Edits to a minibinder against a gammaproteobacterial cytochrome c

The target was cytochrome c from a Gammaproteobacteria bacterium.

Target sequence: MKKIPVLVVLILPFIASCSQSESINKNINNRWYTQNQVDEGKKIFVNNCAECHGKSGEGITADWRKKQKDGSYPPPPLDNSAHAWHHPLKLLKLTVNVGGTQIGGKMPAFKDKLSNQQIESAVAYFQNFWNDDIYSRWKKRGGLK

Starting binder sequence: ALSAAERRRRRARRRLVEMLRRNLRRLLDDDGDDEDDEDADAERFRRILRRFVRRHRAAGLDPDPRRFMDDVYDSLN

Structure prediction before any mutation:
């Protein structure tokens, strides 16, 4: 009775994982994005964004509004504390695509590193740093237009 | 009291911000239906930024046009 092969038990968990994958494609918390986009966006954000914007979008300097020694501005926070939530989704995506070097920033363009779908997922992930009050204000101000 | 030079700089800044605002609104109101339209929007956005920076510098204004863009972004909504 105790000699059932461990291999049989391991096969059953893999089937259950496929079912969970389908449930994460639904929109979450009355927001435009799905859990799948947040999960994919986390991978993209950790690998491409967090070094400059912080692991939770908190930024990397004490005052993002002050120029650094080299004359450039630091990467701004992407959370509630700065201005990312003032911009509509289309502009957030364009900013990631084009970068900021043309306007004196150090943010690289991601057009050749990330697909448009990957950029959208990264934006979904950092919008998830916004509390519901900030997200609601963003949407009411025409964020999804 | 502002000097004549300061008044000229303020007017030039307001004109550049309004130009940027108009171009961004036009870009944001354009309906993109597929990935080719998104790439075209990105190229158009890049051209808007390049023109804004060029005109800002030609007007002898503060070399940090990013502050102007923040002001415009705040005013779009």
């Amino acid at each position: 009775m105790k000699k059932i092969p461990v291999l049989v038990v391991l096969i059953l968990p893999f089937i259950a994982s496929c079912s969970q994958s389908e449930s994460i494609n639904k929109n979450i918390n009355n927001r435009w994005y799905t859990q799948n986009q947040v999960d994919e966006g986390k991978k993209i954000f950790v690998n491409n964004c967090a070094e400059c914007h912080g692991k939770s979008g908190e930024g990397i300097t004490a005052d993002w509004r002050k120029k650094q020694k080299d004359g450039s501005y630091p990467p701004p926070p992407l959370d509630n504390s700065a201005h990312a939530w003032h911009h509509p989704l289309k502009l957030l995506k364009l900013t990631v695509n084009v970068g900021g070097t043309q306007i004196g920033g150090k943010m690289p363009a991601f057009k050749d590193k990330l697909s448009n779908q990957q950029i959208e997922s990264a934006v979904a992930y950092f919008q998830n740093f916004w509390n519901d009050d900030i997200y609601s204000r963003w949407k009411k101000r025409g964020g999804l237009k | 009291a502002l000097s004549a030079a300061e008044r000229r700089r303020r007017r030039a800044r307001r004109r550049l911000v309004e130009m940027l605002r108009r171009n961004l609104r036009r870009l944001l109101d354009d309906d993109g239906d597929d990935e080719d339209d998104e790439d075209a929007d990105a190229e158009r956005f890049r051209r808007i930024l390049r023109r804004f920076v060029r005109r800002h510098r030609a007007a002898g204004l503060d070399p940090d046009p990013r502050r102007f863009m923040d002001d415009v972004y705040d005013s779009l909504n």

All structures and changes in binding described here were predicted by a computational model, and none was measured.

The first trial was D70Q, in the binder's third helix, where Asp70 grazed the target's His83. Predicted binding was essentially unchanged. Gln70 brushed the target's Trp64 and His83, contacts probably too marginal for the lost charge to matter.

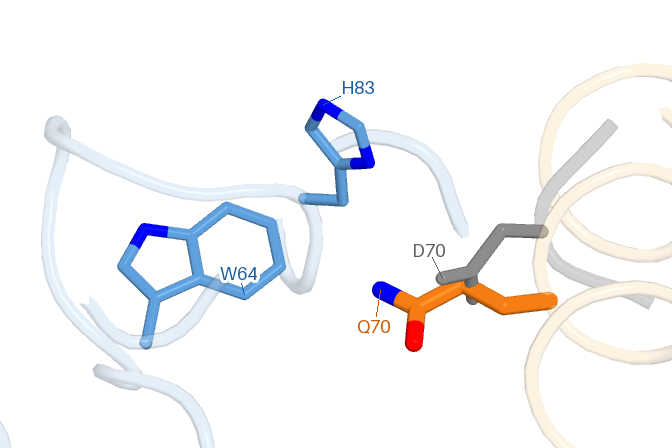
D70Q near the target's Trp64 and His83, with the old side chain in gray, the new one in orange and target residues in blue. Throughout, dashed lines are the polar contacts of just the one model drawn; the text follows the consensus of the predictions, so the two can differ.

Next came R46Q/D64W. Arg46, in the second helix, lay against the target's Val98 and Gln102, near the like charge of Lys111, while Asp64, in a loop, touched the target's Lys67 and Tyr73. The pair came out about level in the prediction and was not kept. Gln46 still met Val98 and made a backbone hydrogen bond with Gln102, and the new tryptophan rested on the target's Ile103, hydrogen bonding to its backbone. Binder Leu27 and Pro65 lost their packing, so gains and losses may have cancelled.

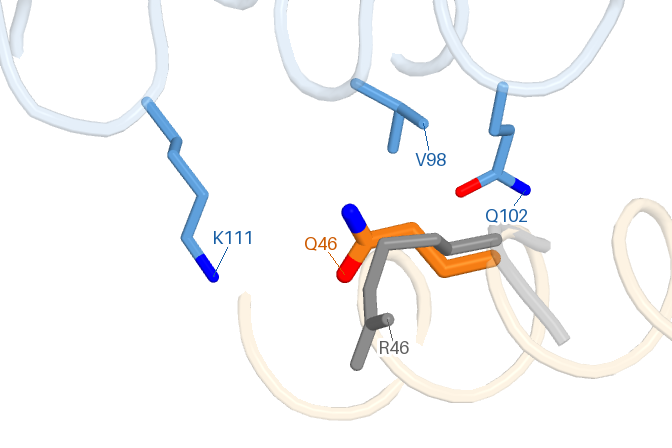
R46Q with the target's Val98, Gln102 and Lys111.

L49F/R50A changed neighbors in the second helix: Leu49 sat against the target's Ile103, and Arg50 skimmed Gln102. The variant was far inferior by the score. It could not be placed reliably on the target. The ring may have been too bulky, though the loss of the arginine could also have contributed.

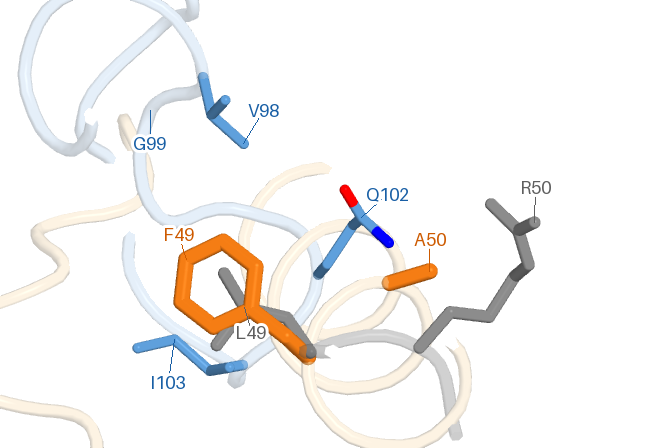
L49F/R50A laid onto the earlier pose, with the target's Val98, Gly99, Gln102 and Ile103.

In E43K/P65A, Glu43 of the second helix had no lasting contact with the target, and Pro65, at the start of the third, leaned on the target's Ile103. Predicted binding was weaker. The binder sat differently, with neither new residue in steady contact. Losing the proline's packing and rigidity is a plausible cause, but the charge reversal was not tested separately.

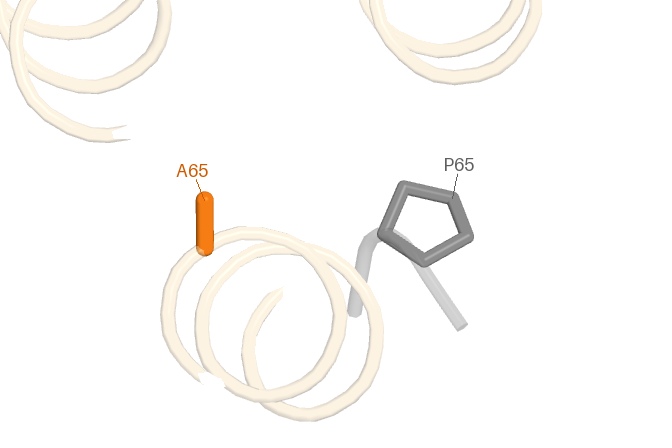
P65A, with the old binder laid onto the new pose and no target residue close enough to draw.

D39M replaced an aspartate early in the second helix that hydrogen bonded to the target's Asn116. This edit was predicted to destabilize the complex severely. No dependable binding mode remained. Methionine is a poor hydrogen bond partner, and an aspartate near a helix's amino end can also steady the helix, so either role may have been missed.

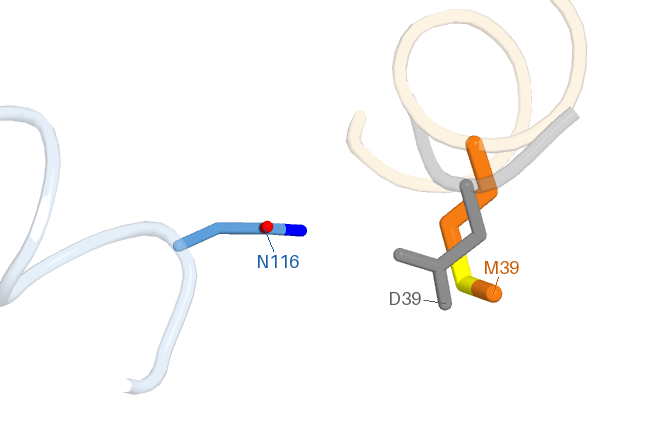
D39M beside the target's Asn116.

R46T returned to the arginine lying on the target's Val98 and Gln102. The score hardly moved, and the starting design remained the running best. Thr46 only grazed those residues, and binder Met69 came away from Ile103. The arginine's packing was apparently worth little, perhaps because repulsion from the target's Lys111 offset it.

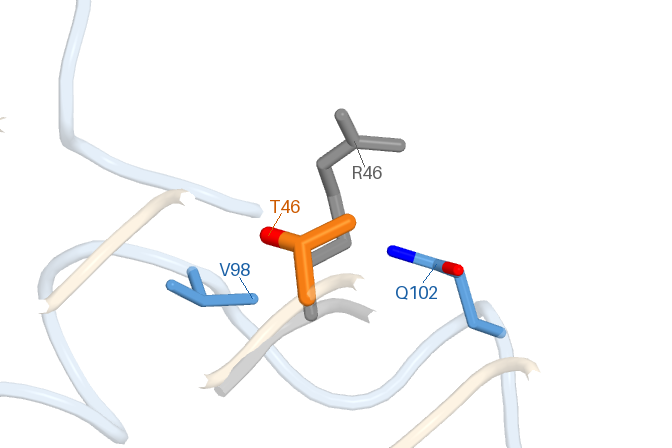
R46T with the target's Val98 and Gln102.

L28W/D64W combined the earlier loop edit, at the aspartate touching the target's Lys67 and Tyr73, with a change in the first helix, where Leu28 nestled against the target's Pro88, Lys90 and Leu91. The variant came out far behind in the prediction. Its position on the target was uncertain. Since D64W had been tolerated alongside R46Q, crowding by Trp28 is the likelier explanation.

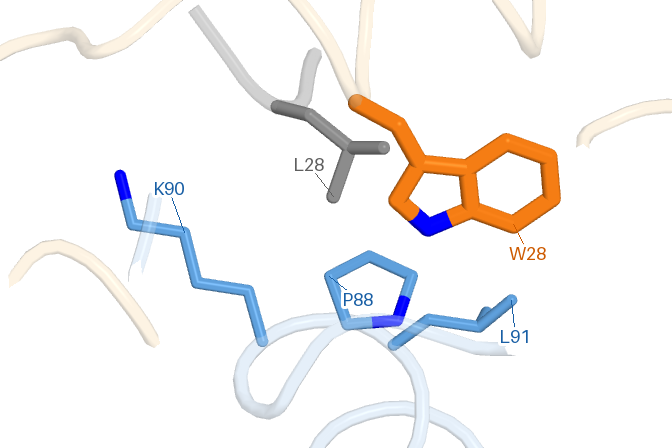
L28W with the target's Pro88, Lys90 and Leu91.

D29E lengthened a residue in the loop after the first helix, where Asp29 formed a salt bridge with the target's Lys145. The binder was predicted to bind much more weakly. The model found no convincing arrangement for it. Glutamate keeps the charge, so the contacts do not explain this; the loop's shape may have depended on the shorter side chain.

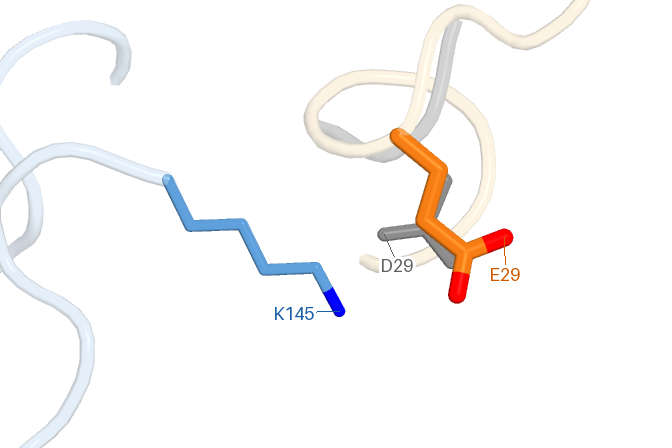
D29E laid onto the earlier pose, with the target's Lys145.

A42W/Y73T involved Ala42 in the second helix, just within reach of the target's Leu94, Asn97 and Val98, and binder Tyr73 in the third, which lay on His87 and Leu91. Predicted binding was much weaker. No trustworthy complex emerged. Tryptophan may not have fitted the alanine's space, and threonine may have been too short to engage the surface that the tyrosine had covered.

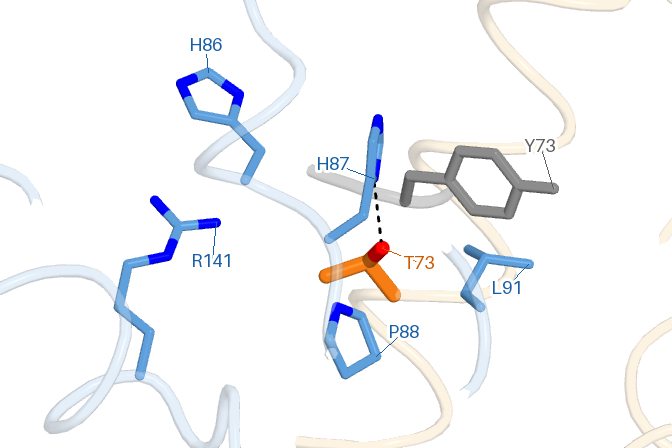
Y73T with the target's His86, His87, Pro88, Leu91 and Arg141.

E35M/L49Y changed Glu35, which made no consistent target contact, and Leu49, which rested on the target's Ile103. By the score, this pair was greatly inferior. The model could not settle on a placement. Another aromatic at position 49 again suggested limited room, although E35M could have shared responsibility.

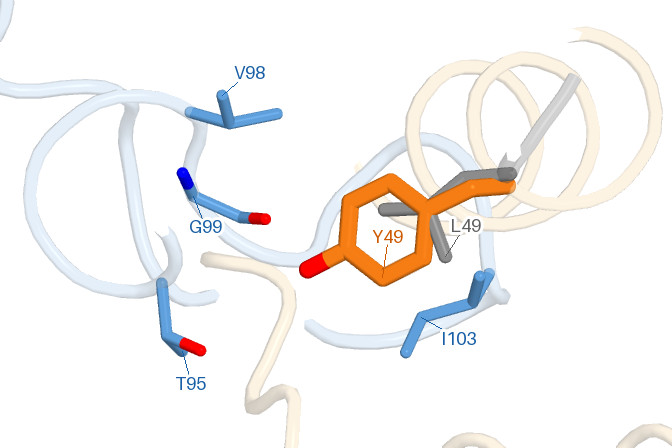
L49Y laid onto the earlier pose, with the target's Thr95, Val98, Gly99 and Ile103.

E38R/D74R reversed two charges. Glu38, in the second helix, formed a salt bridge with the target's Lys93 and both touched and hydrogen bonded to Asn116; Asp74, in the third, hydrogen bonded to His86. The edits were predicted to destabilize the complex greatly. The binder had no well-defined position. Arg38 would have faced a lysine, a likely source of repulsion, and Arg74 may have lost the histidine bond.

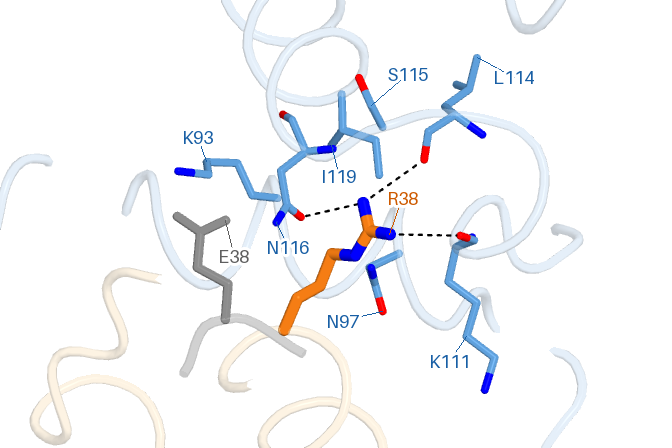
E38R with nearby target residues including Lys93, Asn97, Lys111 and Asn116.

D39N/D41P removed two acids from the second helix, Asp39 bonded to the target's Asn116 and Asp41 lying against Lys90 in a salt bridge. The design came out behind in the prediction. The binder shifted: Asn39 made no steady contact, Pro41 only brushed the target's Leu94, and binder Glu38 lost its salt bridge to Lys93. This acidic stretch seems to work as a unit, and proline may also have distorted the helix.

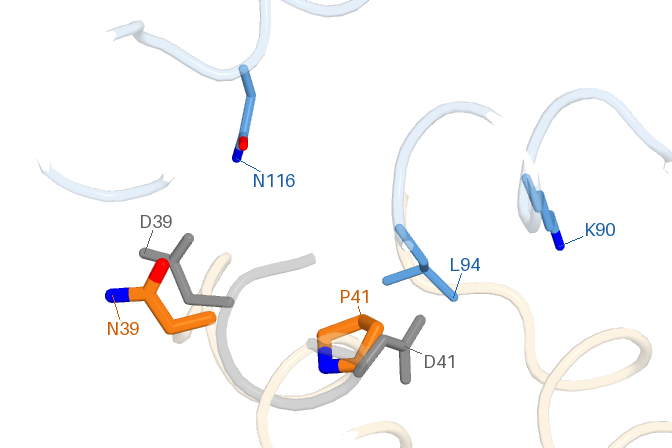
D39N/D41P with the target's Lys90, Leu94 and Asn116.

F45P/M69R replaced Phe45, set from the second helix against the target's Leu91, Leu94 and Val98, and Met69, which reached Ile103 from the third. Predicted binding became far weaker. There was no credible pose to inspect. A proline in mid-helix and a charge facing a hydrophobic surface could each have been enough.

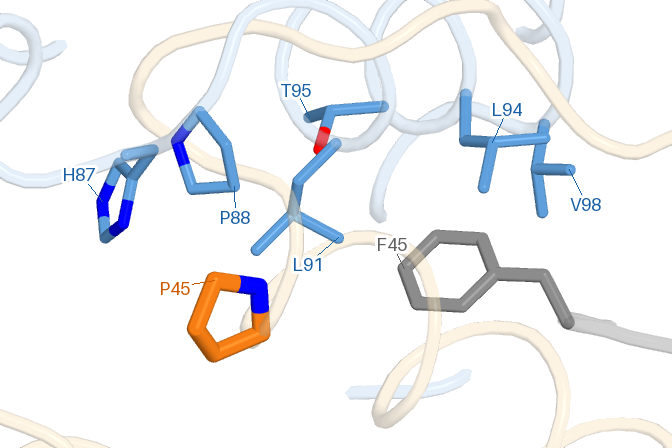
F45P laid onto the earlier pose, with target residues including Leu91, Leu94, Thr95 and Val98.

R46A/M69W changed the arginine on the target's Val98 and Gln102 and the methionine on Ile103. This variant was predicted to bind more tightly and became the running best. Ala46 kept only glancing contacts, while Trp69 lay across the target's His87, Leu91 and Thr95. Binder Pro65 gained contact with Gly104 and Phe68 with Ile103; Leu28 left Leu91, and binder Tyr73 moved from His87 and Leu91 to His86. Earlier replacements of Arg46 had shown no benefit, so the broad indole was probably the main contributor, though it was never tested alone.

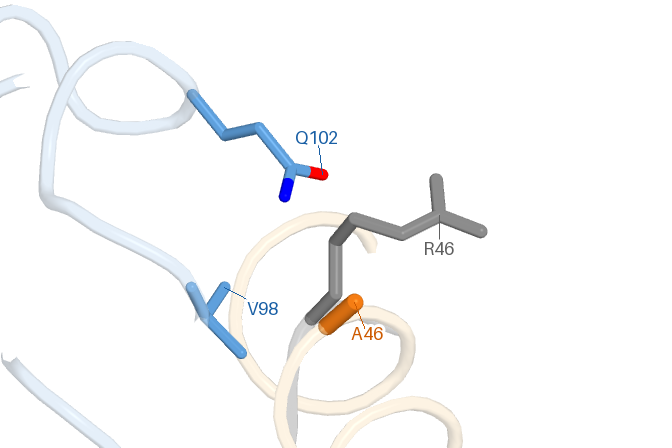
R46A with the target's Val98 and Gln102.

On that background, D39S/F45V shortened the aspartate bonded to the target's Asn116 and the phenylalanine covering Leu91, Leu94 and Val98. It fell far behind the running best in the prediction. No reliable docking was found. Serine lacks the carboxylate and valine covers much less hydrophobic surface, so both edits plausibly contributed.

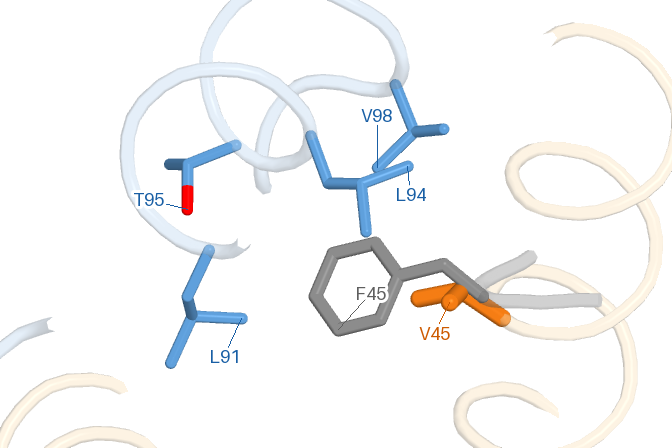
F45V with the target's Leu91, Leu94, Thr95 and Val98.

L49F/V72I enlarged Leu49, now against the target's Gln102 and Ile103, and Val72, in the third helix at the fringe of His87 and Leu91. The binder was predicted to bind far more weakly. Phe49 met Val98 and Ile103, and Ile72 remained peripheral. These contacts show no obvious defect, but every variant with an aromatic at position 49 had fared badly, suggesting that leucine fitted better.

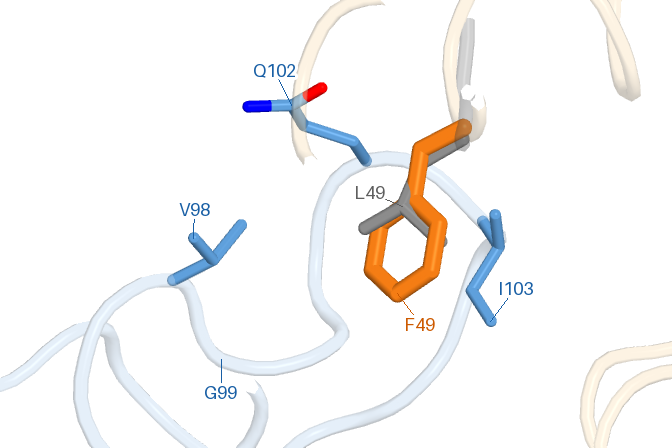
L49F with the target's Val98, Gly99, Gln102 and Ile103.

R67Q changed an arginine in the third helix that had no persistent contact with the target. Predicted binding was stronger, and the edit joined the running best. Gln67 made no steady contact either, so the interface offers no direct explanation. Less positive charge near a lysine-rich surface is one possibility.

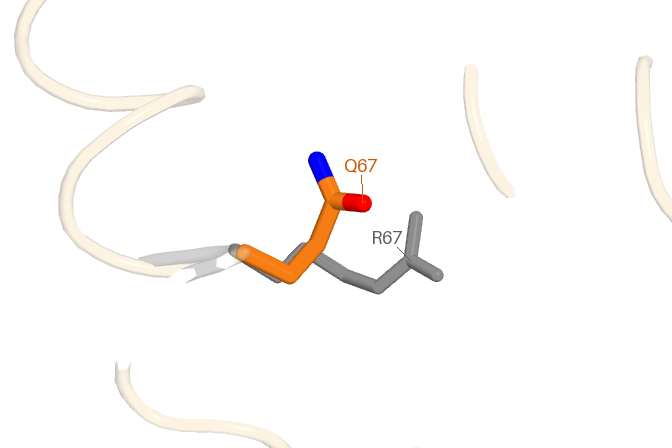
R67Q, with no target residue close enough to draw.

V17A/Y73E changed Val17, in the first helix and without regular target contact, and binder Tyr73, now resting on the target's His86. The pair was predicted to stabilize the complex and was carried forward. Ala17 stayed out of contact, whereas Glu73 kept the packing on His86 and hydrogen bonded to both His86 and His87. Binder Leu76 gained contact with His87, and Leu28 lost Pro88. A carboxylate suits histidine donors and probably explains the gain, although an indirect effect of V17A cannot be excluded.

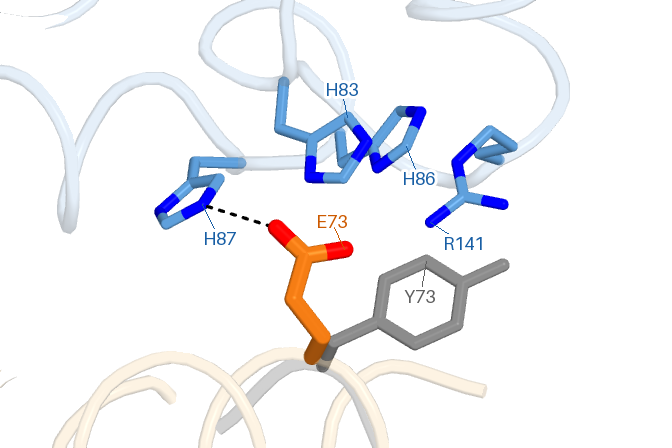
Y73E with the target's His83, His86, His87 and Arg141.

R66A truncated an arginine in the third helix that lay on the target's Tyr73 and hydrogen bonded to the backbone of its Trp64. The prediction showed no real difference, and the edit was not kept. Ala66 still touched the tyrosine, suggesting that the lost hydrogen bond had added little.

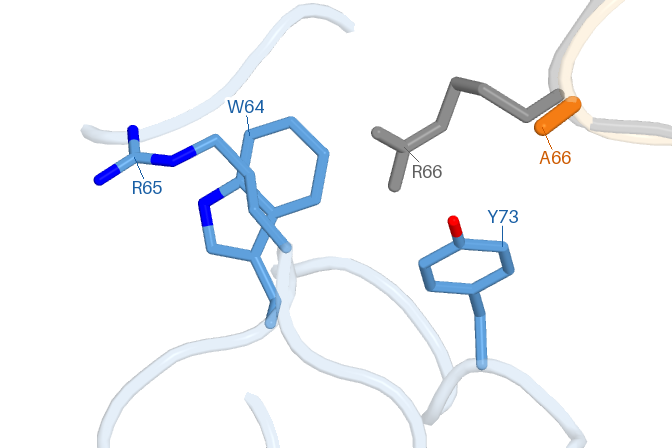
R66A with the target's Trp64, Arg65 and Tyr73.

The best design overall carried V17A/R46A/R67Q/M69W/Y73E. It was far superior to the start by the score, and its interface was predicted with confidence.

Final binder sequence: ALSAAERRRRRARRRLAEMLRRNLRRLLDDDGDDEDDEDADAERFARILRRFVRRHRAAGLDPDPRQFWDDVEDSLN

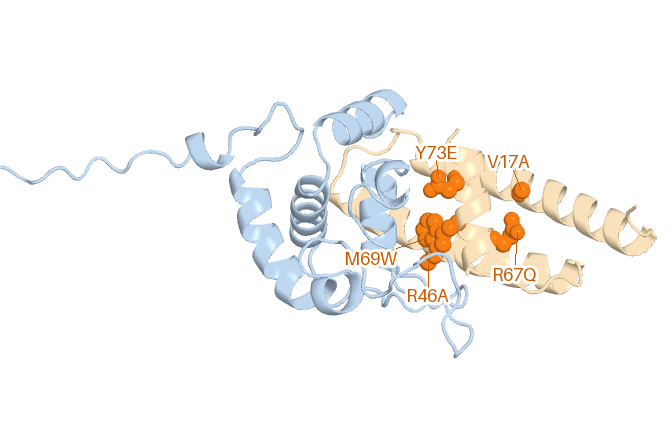
The final complex, with the target in pale blue, the binder in pale orange and the side chains that differ from the start as orange spheres.

For this target, the predictions favor a hydrophobic center with matched polar groups around it. On the binder, that means Phe45 against the target's Leu91, Leu94 and Val98, Leu28 against Lys90 and Leu91, and a large aromatic, Trp69, against His87 and Thr95. The target's Ile103 is best covered by binder Leu49, Val53, Pro65 and Phe68. Acids are favored at binder positions 38, 39 and 41, facing the target's Lys93, Asn116 and Lys90, and at 73, facing His86 and His87. Binder positions 46, 66 and 70 appear tolerant, and glutamine is preferred to arginine at 67.

The predictions argue against aromatics at binder position 49, extra bulk at 28 or 42, shrinking Phe45, putting proline within the second helix, and removing or reversing the charges at 38, 39 and 41. Most of these warnings rest on paired edits. The clearest come from single edits at Asp39 and Asp29, where even glutamate in place of the latter sharply weakened predicted binding.